# Side-chain replacements in an antibody Fv modelled against a DUF930 protein

The target was a DUF930 domain-containing protein from Hyphomicrobiales.

Target sequence: MEPNTRLEQICDFEAMKRIKQDTGKFADRAKSDITVRPQHKGHTLTVNGGAFRADGRWFELSFVCKGTPDHLHVTAFKYKIGKQIPQTKWSELGLWR

Starting Fv (residues numbered sequentially along each chain and prefixed H: for heavy or L: for light, with target residues unprefixed): VH: QVQLVQSGAEVKKPGSSVKVSCKASGGTYGGYRLSWVRQAPGQGLEWMGWINTNSGITNYAQKFQGRVIITADESSNTAYMELNSLKSEDTAVYYCAKTDADYWHSDDDDSGLENEIWGQGTMVTVSS VL: DIVLTQTPLSLPVSLGDQASISCRSSQSLLRDDGNTYLHWYLQKPGQSPKLLIYKVSNRVSGVPDRFSGSGSGTDFTLKISRVEAEDLGVYFCSQTTEGGRQTFGAGTKLELK

All structures and effects described here are plausible but untested predictions from a structural model.

## The CDR3 loops

Trial 1 made the replacement L:G99A in CDR-L3, where the glycine formed a backbone hydrogen bond with Q21 in a target helix. Relative to the starting Fv, the initial working design, this was predicted to make a far poorer binder. The variant could not be placed reliably on the target. The turn may depend on a backbone conformation that glycine adopts more easily than other residues.

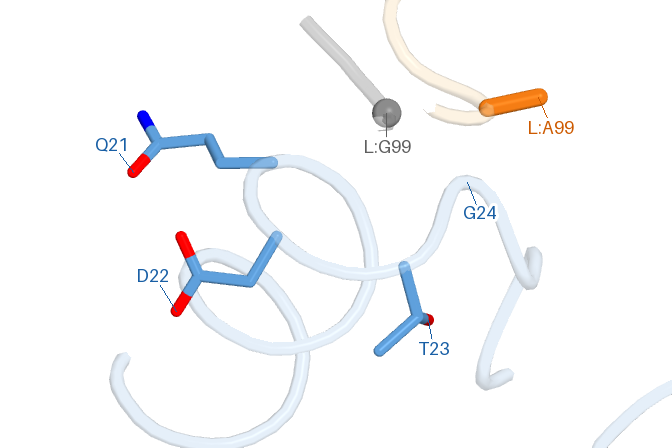
L:G99A near Q21 to G24, with the old side chain gray, the new one orange and the target's residues blue. In every panel, a dashed line is a polar contact in that particular model; the discussion ignores those that don't recur across predictions.

Trial 2 introduced H:Y103G in CDR-H3, removing a ring that rested against K80 on a target strand. The variant was predicted to bind far less strongly than the working design. Again, no dependable binding arrangement emerged. In this version of the loop, the tyrosine may have been needed to steady the backbone or to cover the lysine's hydrocarbon stem.

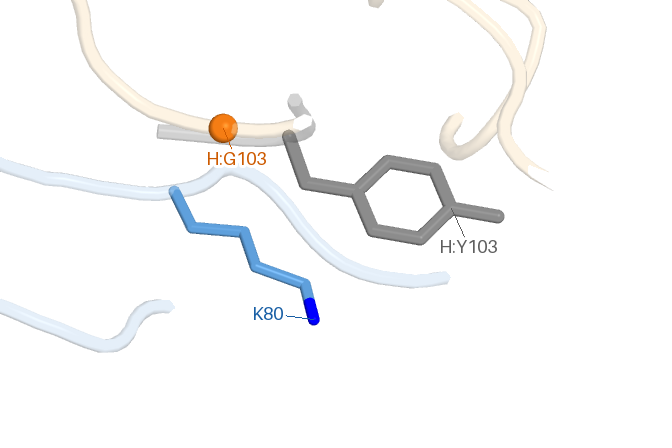
H:Y103G near K80, with the variant laid onto the earlier design's pose.

Trial 3 combined H:W104Y and H:H105G. The tryptophan had lain against S62, F63 and K78 to K80, while the histidine packed on Y79 and hydrogen-bonded to it, backbone to backbone. The model suggested that the pair rendered the Fv more potent at binding, and both were carried forward. H:Y104 took over the backbone bond and settled against D22, Y79 and I81. H:G105 only grazed the target, and H:Y103 gained contact with K78. A ring between helix and strand may have suited the surface better, although neither replacement could be credited alone.

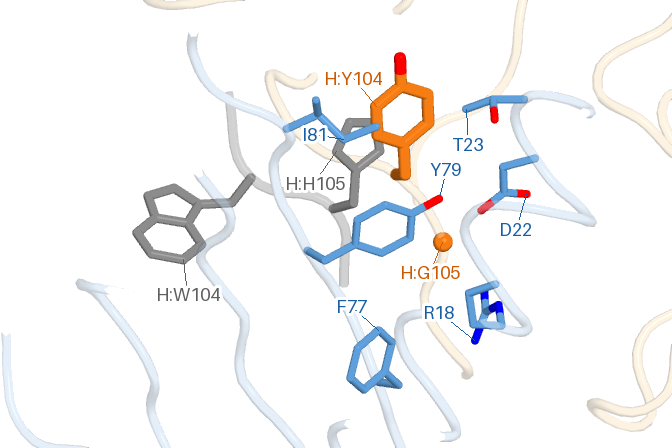
H:W104Y and H:H105G near R18, D22, Y79 and I81, with the old binder laid onto the new pose.

## CDR-H2 and CDR-H3 along the target strand

Trial 4 tested H:N52L in CDR-H2, where the asparagine lightly touched I81. Relative to the working design, this made a better predicted binder, and it was kept. The leucine only brushed T23 and I81, and H:Y103 lost its contact with K78, so the contacts did not explain the gain. A nonpolar side chain may simply have been more comfortable beside I81.

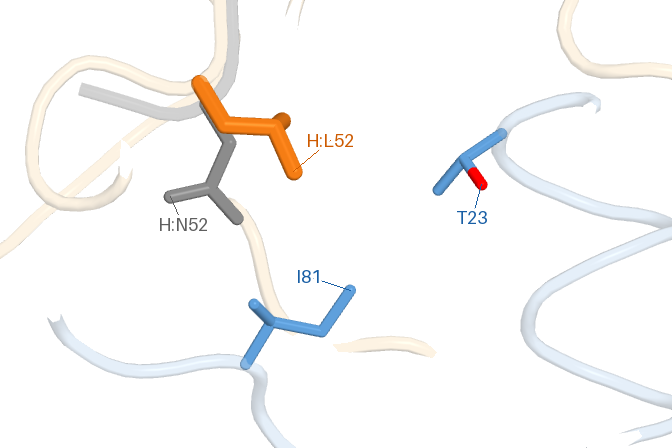
H:N52L near T23 and I81.

Trial 5 made H:G105A, at a glycine in marginal contact with R18 and K78. The variant was expected to bind about as strongly as the working design and was not adopted. The added methyl group lay against K78, a small contact that apparently brought no net benefit.

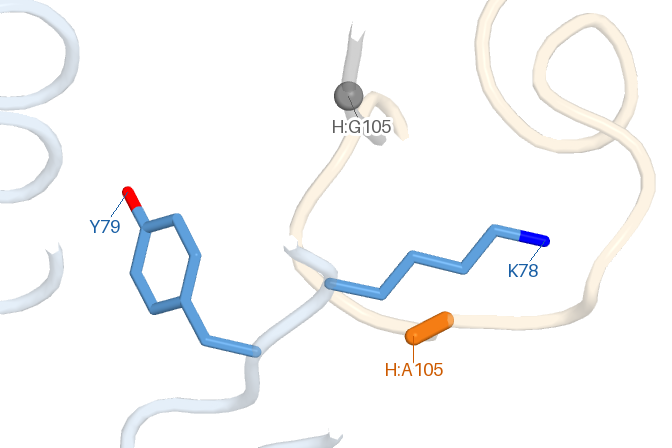
H:G105A near K78 and Y79, with the old binder laid onto the new pose.

Trial 6 paired H:S55I with H:Y103G. The serine packed on F59, and in the current model of the working design it was H:Y103 that held the backbone bond to Y79. Together, the replacements rendered the Fv far less potent in predicted binding. H:I55 reached F59, I81 and G82, but H:N54 lost contact with G82, and H:G103 merely skimmed K80 and I81. Crowding in CDR-H2, a loosened CDR-H3 or both could have been responsible.

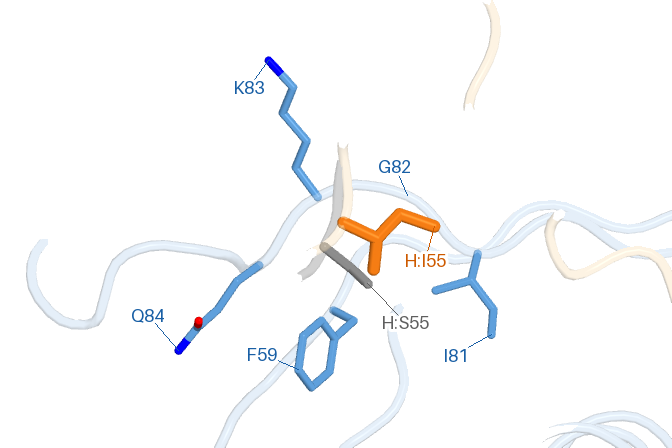
H:S55I near F59, I81, G82 and K83.

## The CDR-H3 tip and Y79

Trial 7 combined H:Y103G with H:G105F, replacing the tyrosine bonded to the Y79 backbone and the glycine that grazed R18 and K78. The pair was predicted to make a binder equivalent to the working design, which stayed unchanged. H:F105 packed on D22, Y79 and I81 and supplied the backbone bond. H:S106 gained contact with K78 and H:D107 formed a salt bridge with R18, while light-chain bonds to K17, Q21 and G24 disappeared. The loop seemed to have shifted to put a different ring in the same site.

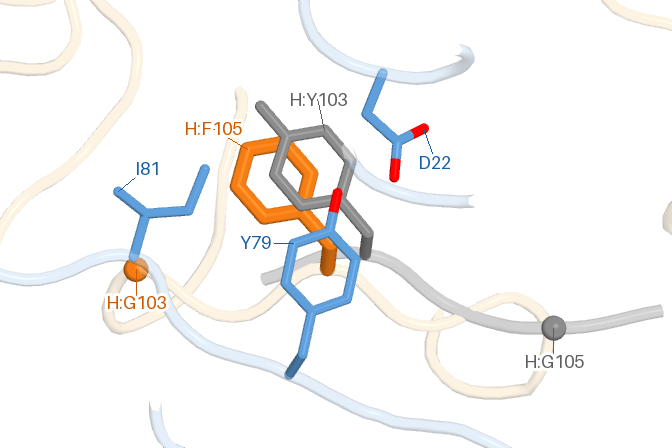
H:Y103G and H:G105F near D22, Y79 and I81, with the old binder laid onto the new pose.

Trial 8 changed the same two residues, with the same prior contacts, through H:Y103E and H:G105F. Modelled binding was about as strong as that of the working design, and the pair was set aside. H:F105 and H:D107 behaved as before, while H:N54 lost contact with G82 and L:R31 with Q21. The glutamate only brushed Y79 and K80, forming no salt bridge with the lysine, which may explain why its charge brought no evident gain.

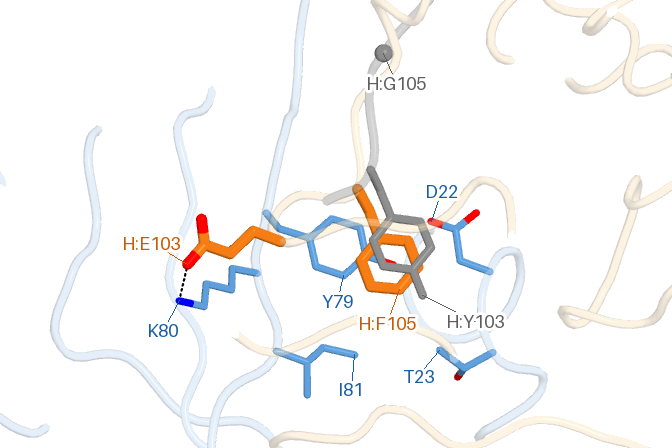
H:Y103E and H:G105F near D22, Y79, K80 and I81, with the old binder laid onto the new pose.

Trial 9 used H:Y103F alone, removing the hydroxyl from the residue bonded to the Y79 backbone. The model suggested that this left the Fv about equally potent, and it was not retained. The phenylalanine lay along K78, Y79 and K80, so the hydroxyl appeared dispensable.

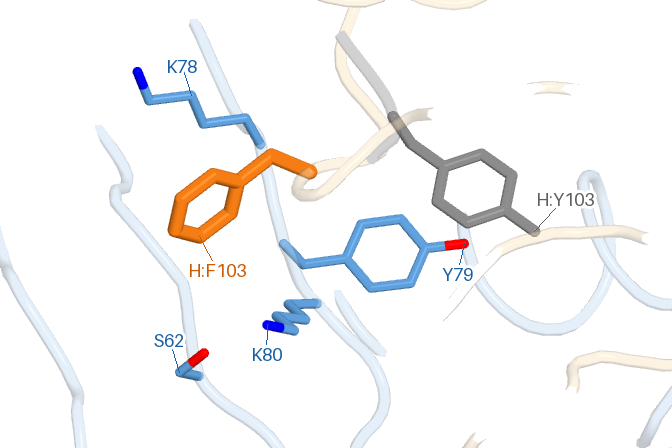
H:Y103F near K78, Y79 and K80, with the old binder laid onto the new pose.

Trial 10 put a small polar side chain at that Y79-bonded position with H:Y103N. This too made a predicted binder comparable to the working design, and the tyrosine stayed. The asparagine had only faint contact with Y79 and K80. With H:Y104 next door, a ring at H:103 was apparently not essential.

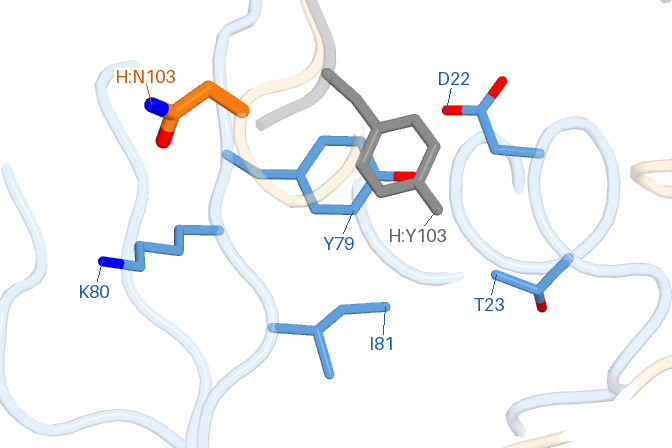
H:Y103N near Y79, K80 and I81.

## The helix end and the neighboring strand

Trial 11 introduced H:N59H in CDR-H2, where the asparagine hydrogen-bonded to the backbone of T23 at the end of the helix. The variant was predicted to bind less strongly than the working design. The histidine hardly touched T23 and made no such bond. Also lost were the salt bridge from L:D32 to K17 and the backbone bonds from L:G99 to G24 and L:G100 to Q21. The bulkier ring probably could not reproduce the amide's geometry and may have disturbed the neighboring light chain.

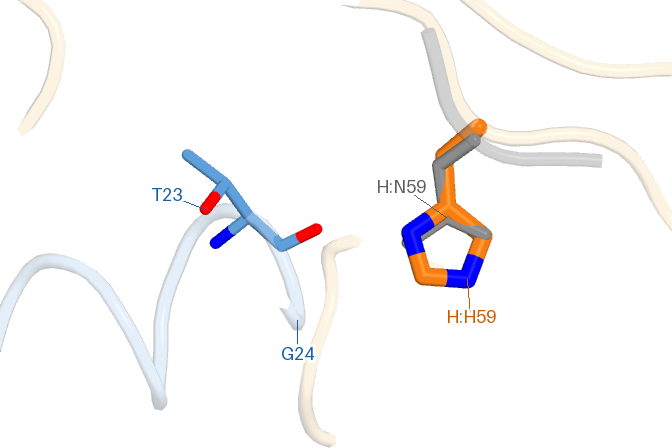
H:N59H near T23 and G24.

Trial 12 joined H:N54Y with L:G99H. The asparagine had bonded to the I81 backbone and packed on G82, and the glycine had made backbone bonds with Q21 and G24. The model indicated that the pair rendered the Fv less potent, and it was dropped. H:Y54 kept the G82 contact but lost the bond. L:H99 hydrogen-bonded to the backbone of K20, Q21 and G24, and H:Y103 gained packing on K78 and K80. However, L:R31 and L:G100 lost their hold on Q21, and L:D32 on K17. The new contacts seemingly failed to repay those lost, though the cost could not be assigned to either replacement.

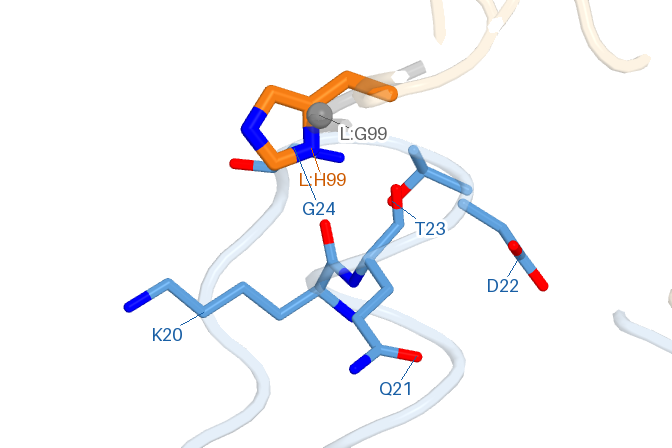
L:G99H near K20, Q21, T23 and G24.

Trial 13 combined H:Y103G and H:Y104F, at tyrosines whose backbones bonded to Y79 and R18, respectively. Relative to the working design, the pair made a roughly equivalent predicted binder and was not kept. H:F104 packed on D22 and Y79 and took up the backbone bond to Y79, which H:G103 only grazed. As in trial 7, a nearby phenylalanine in this site may have made the glycine tolerable.

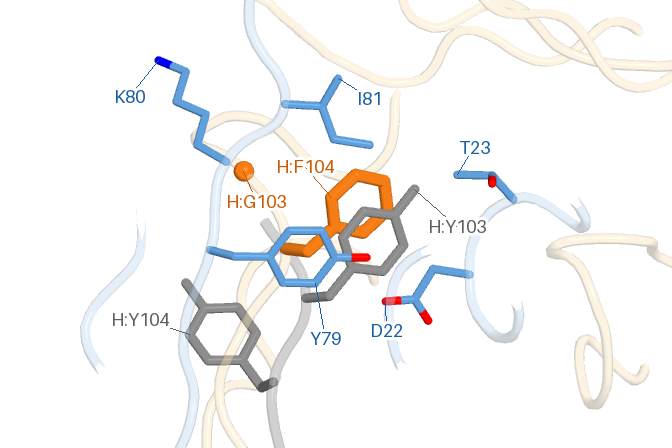
H:Y103G and H:Y104F near D22, Y79 and I81, with the old binder laid onto the new pose.

Trial 14 made H:R33K in CDR-H1, where the arginine hydrogen-bonded to the D22 backbone. The variant was expected to bind about as strongly as the working design, which kept its arginine. The shorter lysine found no consistent partner on the target, and L:G99 lost its bond to G24. Neither interaction seemed to contribute much.

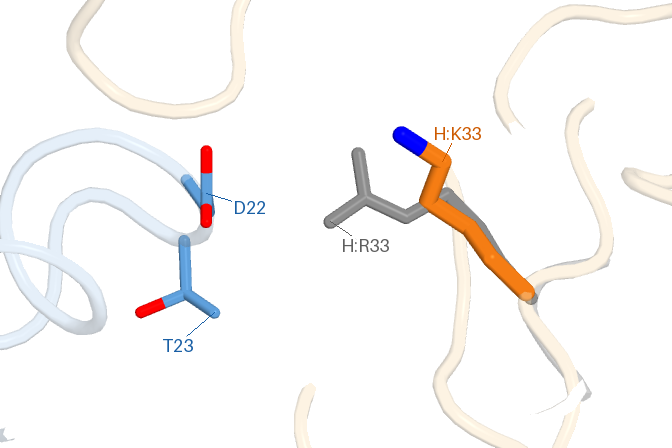
H:R33K near D22 and T23.

Trial 15 paired H:D102N with H:Y103R. The aspartate lightly touched Y79 and K80, and the tyrosine bonded to the Y79 backbone. In the model, these replacements left the Fv about equally potent, and they were not adopted. H:N102 just reached K80, and H:R103 just reached Y79. With so little contact, the more positive charge probably mattered little, even beside the target's lysines.

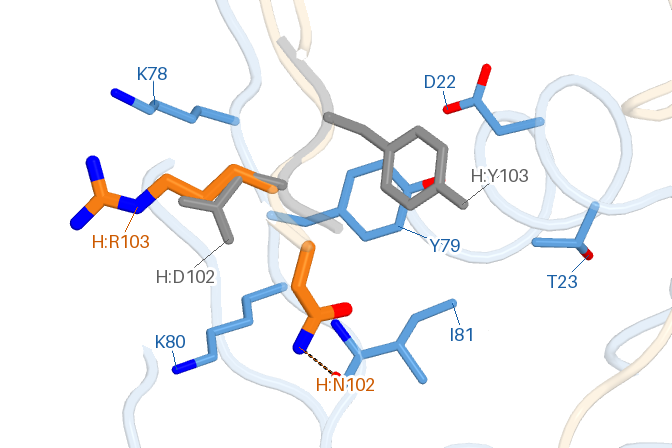
H:D102N and H:Y103R near K78, Y79 and K80.

## Either side of the helix end

Trial 16 introduced L:G100R in CDR-L3, where the glycine made a backbone bond with Q21. Relative to the working design, this was predicted to make a better binder, and it was carried forward. The arginine lay against D22 and formed a salt bridge with it. H:Y103 regained contact with K78, and H:S106 made a backbone bond with F77. Meanwhile, H:R33 released D22, and L:D32 released K17 and Q21. Pairing a long, positive side chain with the acidic D22 probably outweighed these losses.

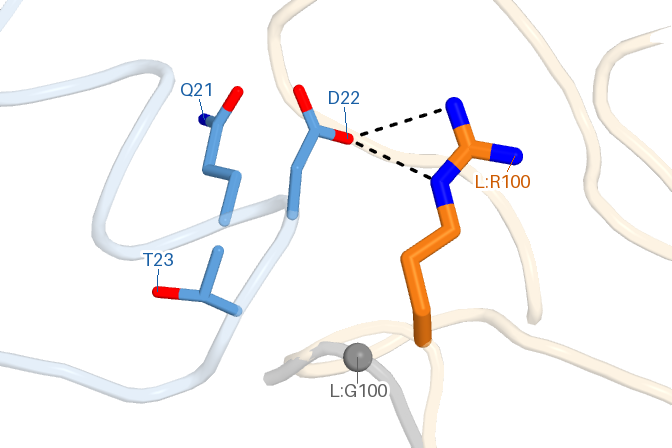
L:G100R near Q21, D22 and T23.

Trial 17 tested H:I57S in CDR-H2, where the isoleucine packed on K25 and F59. The variant was predicted to bind far less strongly than the working design and was discarded. The serine scarcely reached K25 and left F59 altogether. H:R33 recovered its bond to D22, but H:S106 lost its bond to F77. A small polar group probably could not cover the nonpolar patch formed by the phenyl ring and the lysine stem.

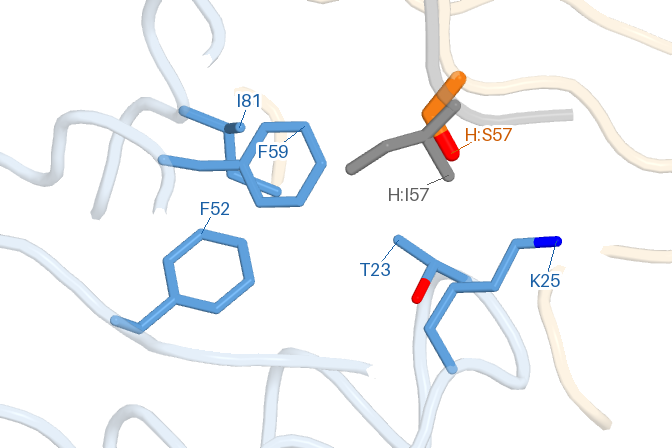
H:I57S near K25, F52, F59 and I81.

## The complete interface

The best design overall carried H:N52L, H:W104Y, H:H105G and L:G100R. It was predicted to bind far better than the starting Fv, with a confidently modelled interface.

Final Fv: VH: QVQLVQSGAEVKKPGSSVKVSCKASGGTYGGYRLSWVRQAPGQGLEWMGWILTNSGITNYAQKFQGRVIITADESSNTAYMELNSLKSEDTAVYYCAKTDADYYGSDDDDSGLENEIWGQGTMVTVSS VL: DIVLTQTPLSLPVSLGDQASISCRSSQSLLRDDGNTYLHWYLQKPGQSPKLLIYKVSNRVSGVPDRFSGSGSGTDFTLKISRVEAEDLGVYFCSQTTEGRRQTFGAGTKLELK

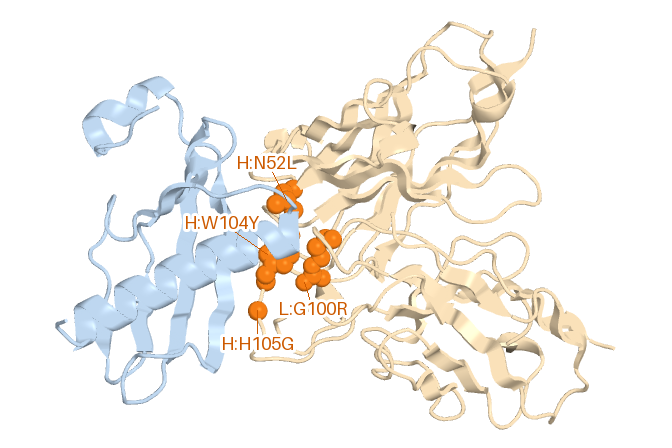
The final complex, with the target pale blue, the binder pale orange and side chains that differ from the start as orange spheres.

The predictions favored a binder that gripped both the helix end, Q21 to T23, and the strand from F77 to K83. Between them, they favored an aromatic ring against D22 and Y79, with a backbone bond to Y79, here supplied by H:Y104. On the helix, they favored a positive side chain at L:100 to pair with D22, glycine at L:99 beside Q21, and asparagine at H:59 to bond to the T23 backbone. Nonpolar side chains were preferred at H:57, over K25 and F59, and at H:52, near I81.

The changes to avoid were alanine at L:99, histidine at H:59, serine at H:57, and the combination of H:N54Y with L:G99H. H:103 accepted varied side chains in the revised loop, but glycine there was tolerated only alongside a new phenylalanine at H:104 or H:105. Extra contacts alone did not ensure better predicted binding, particularly when existing hydrogen bonds were lost.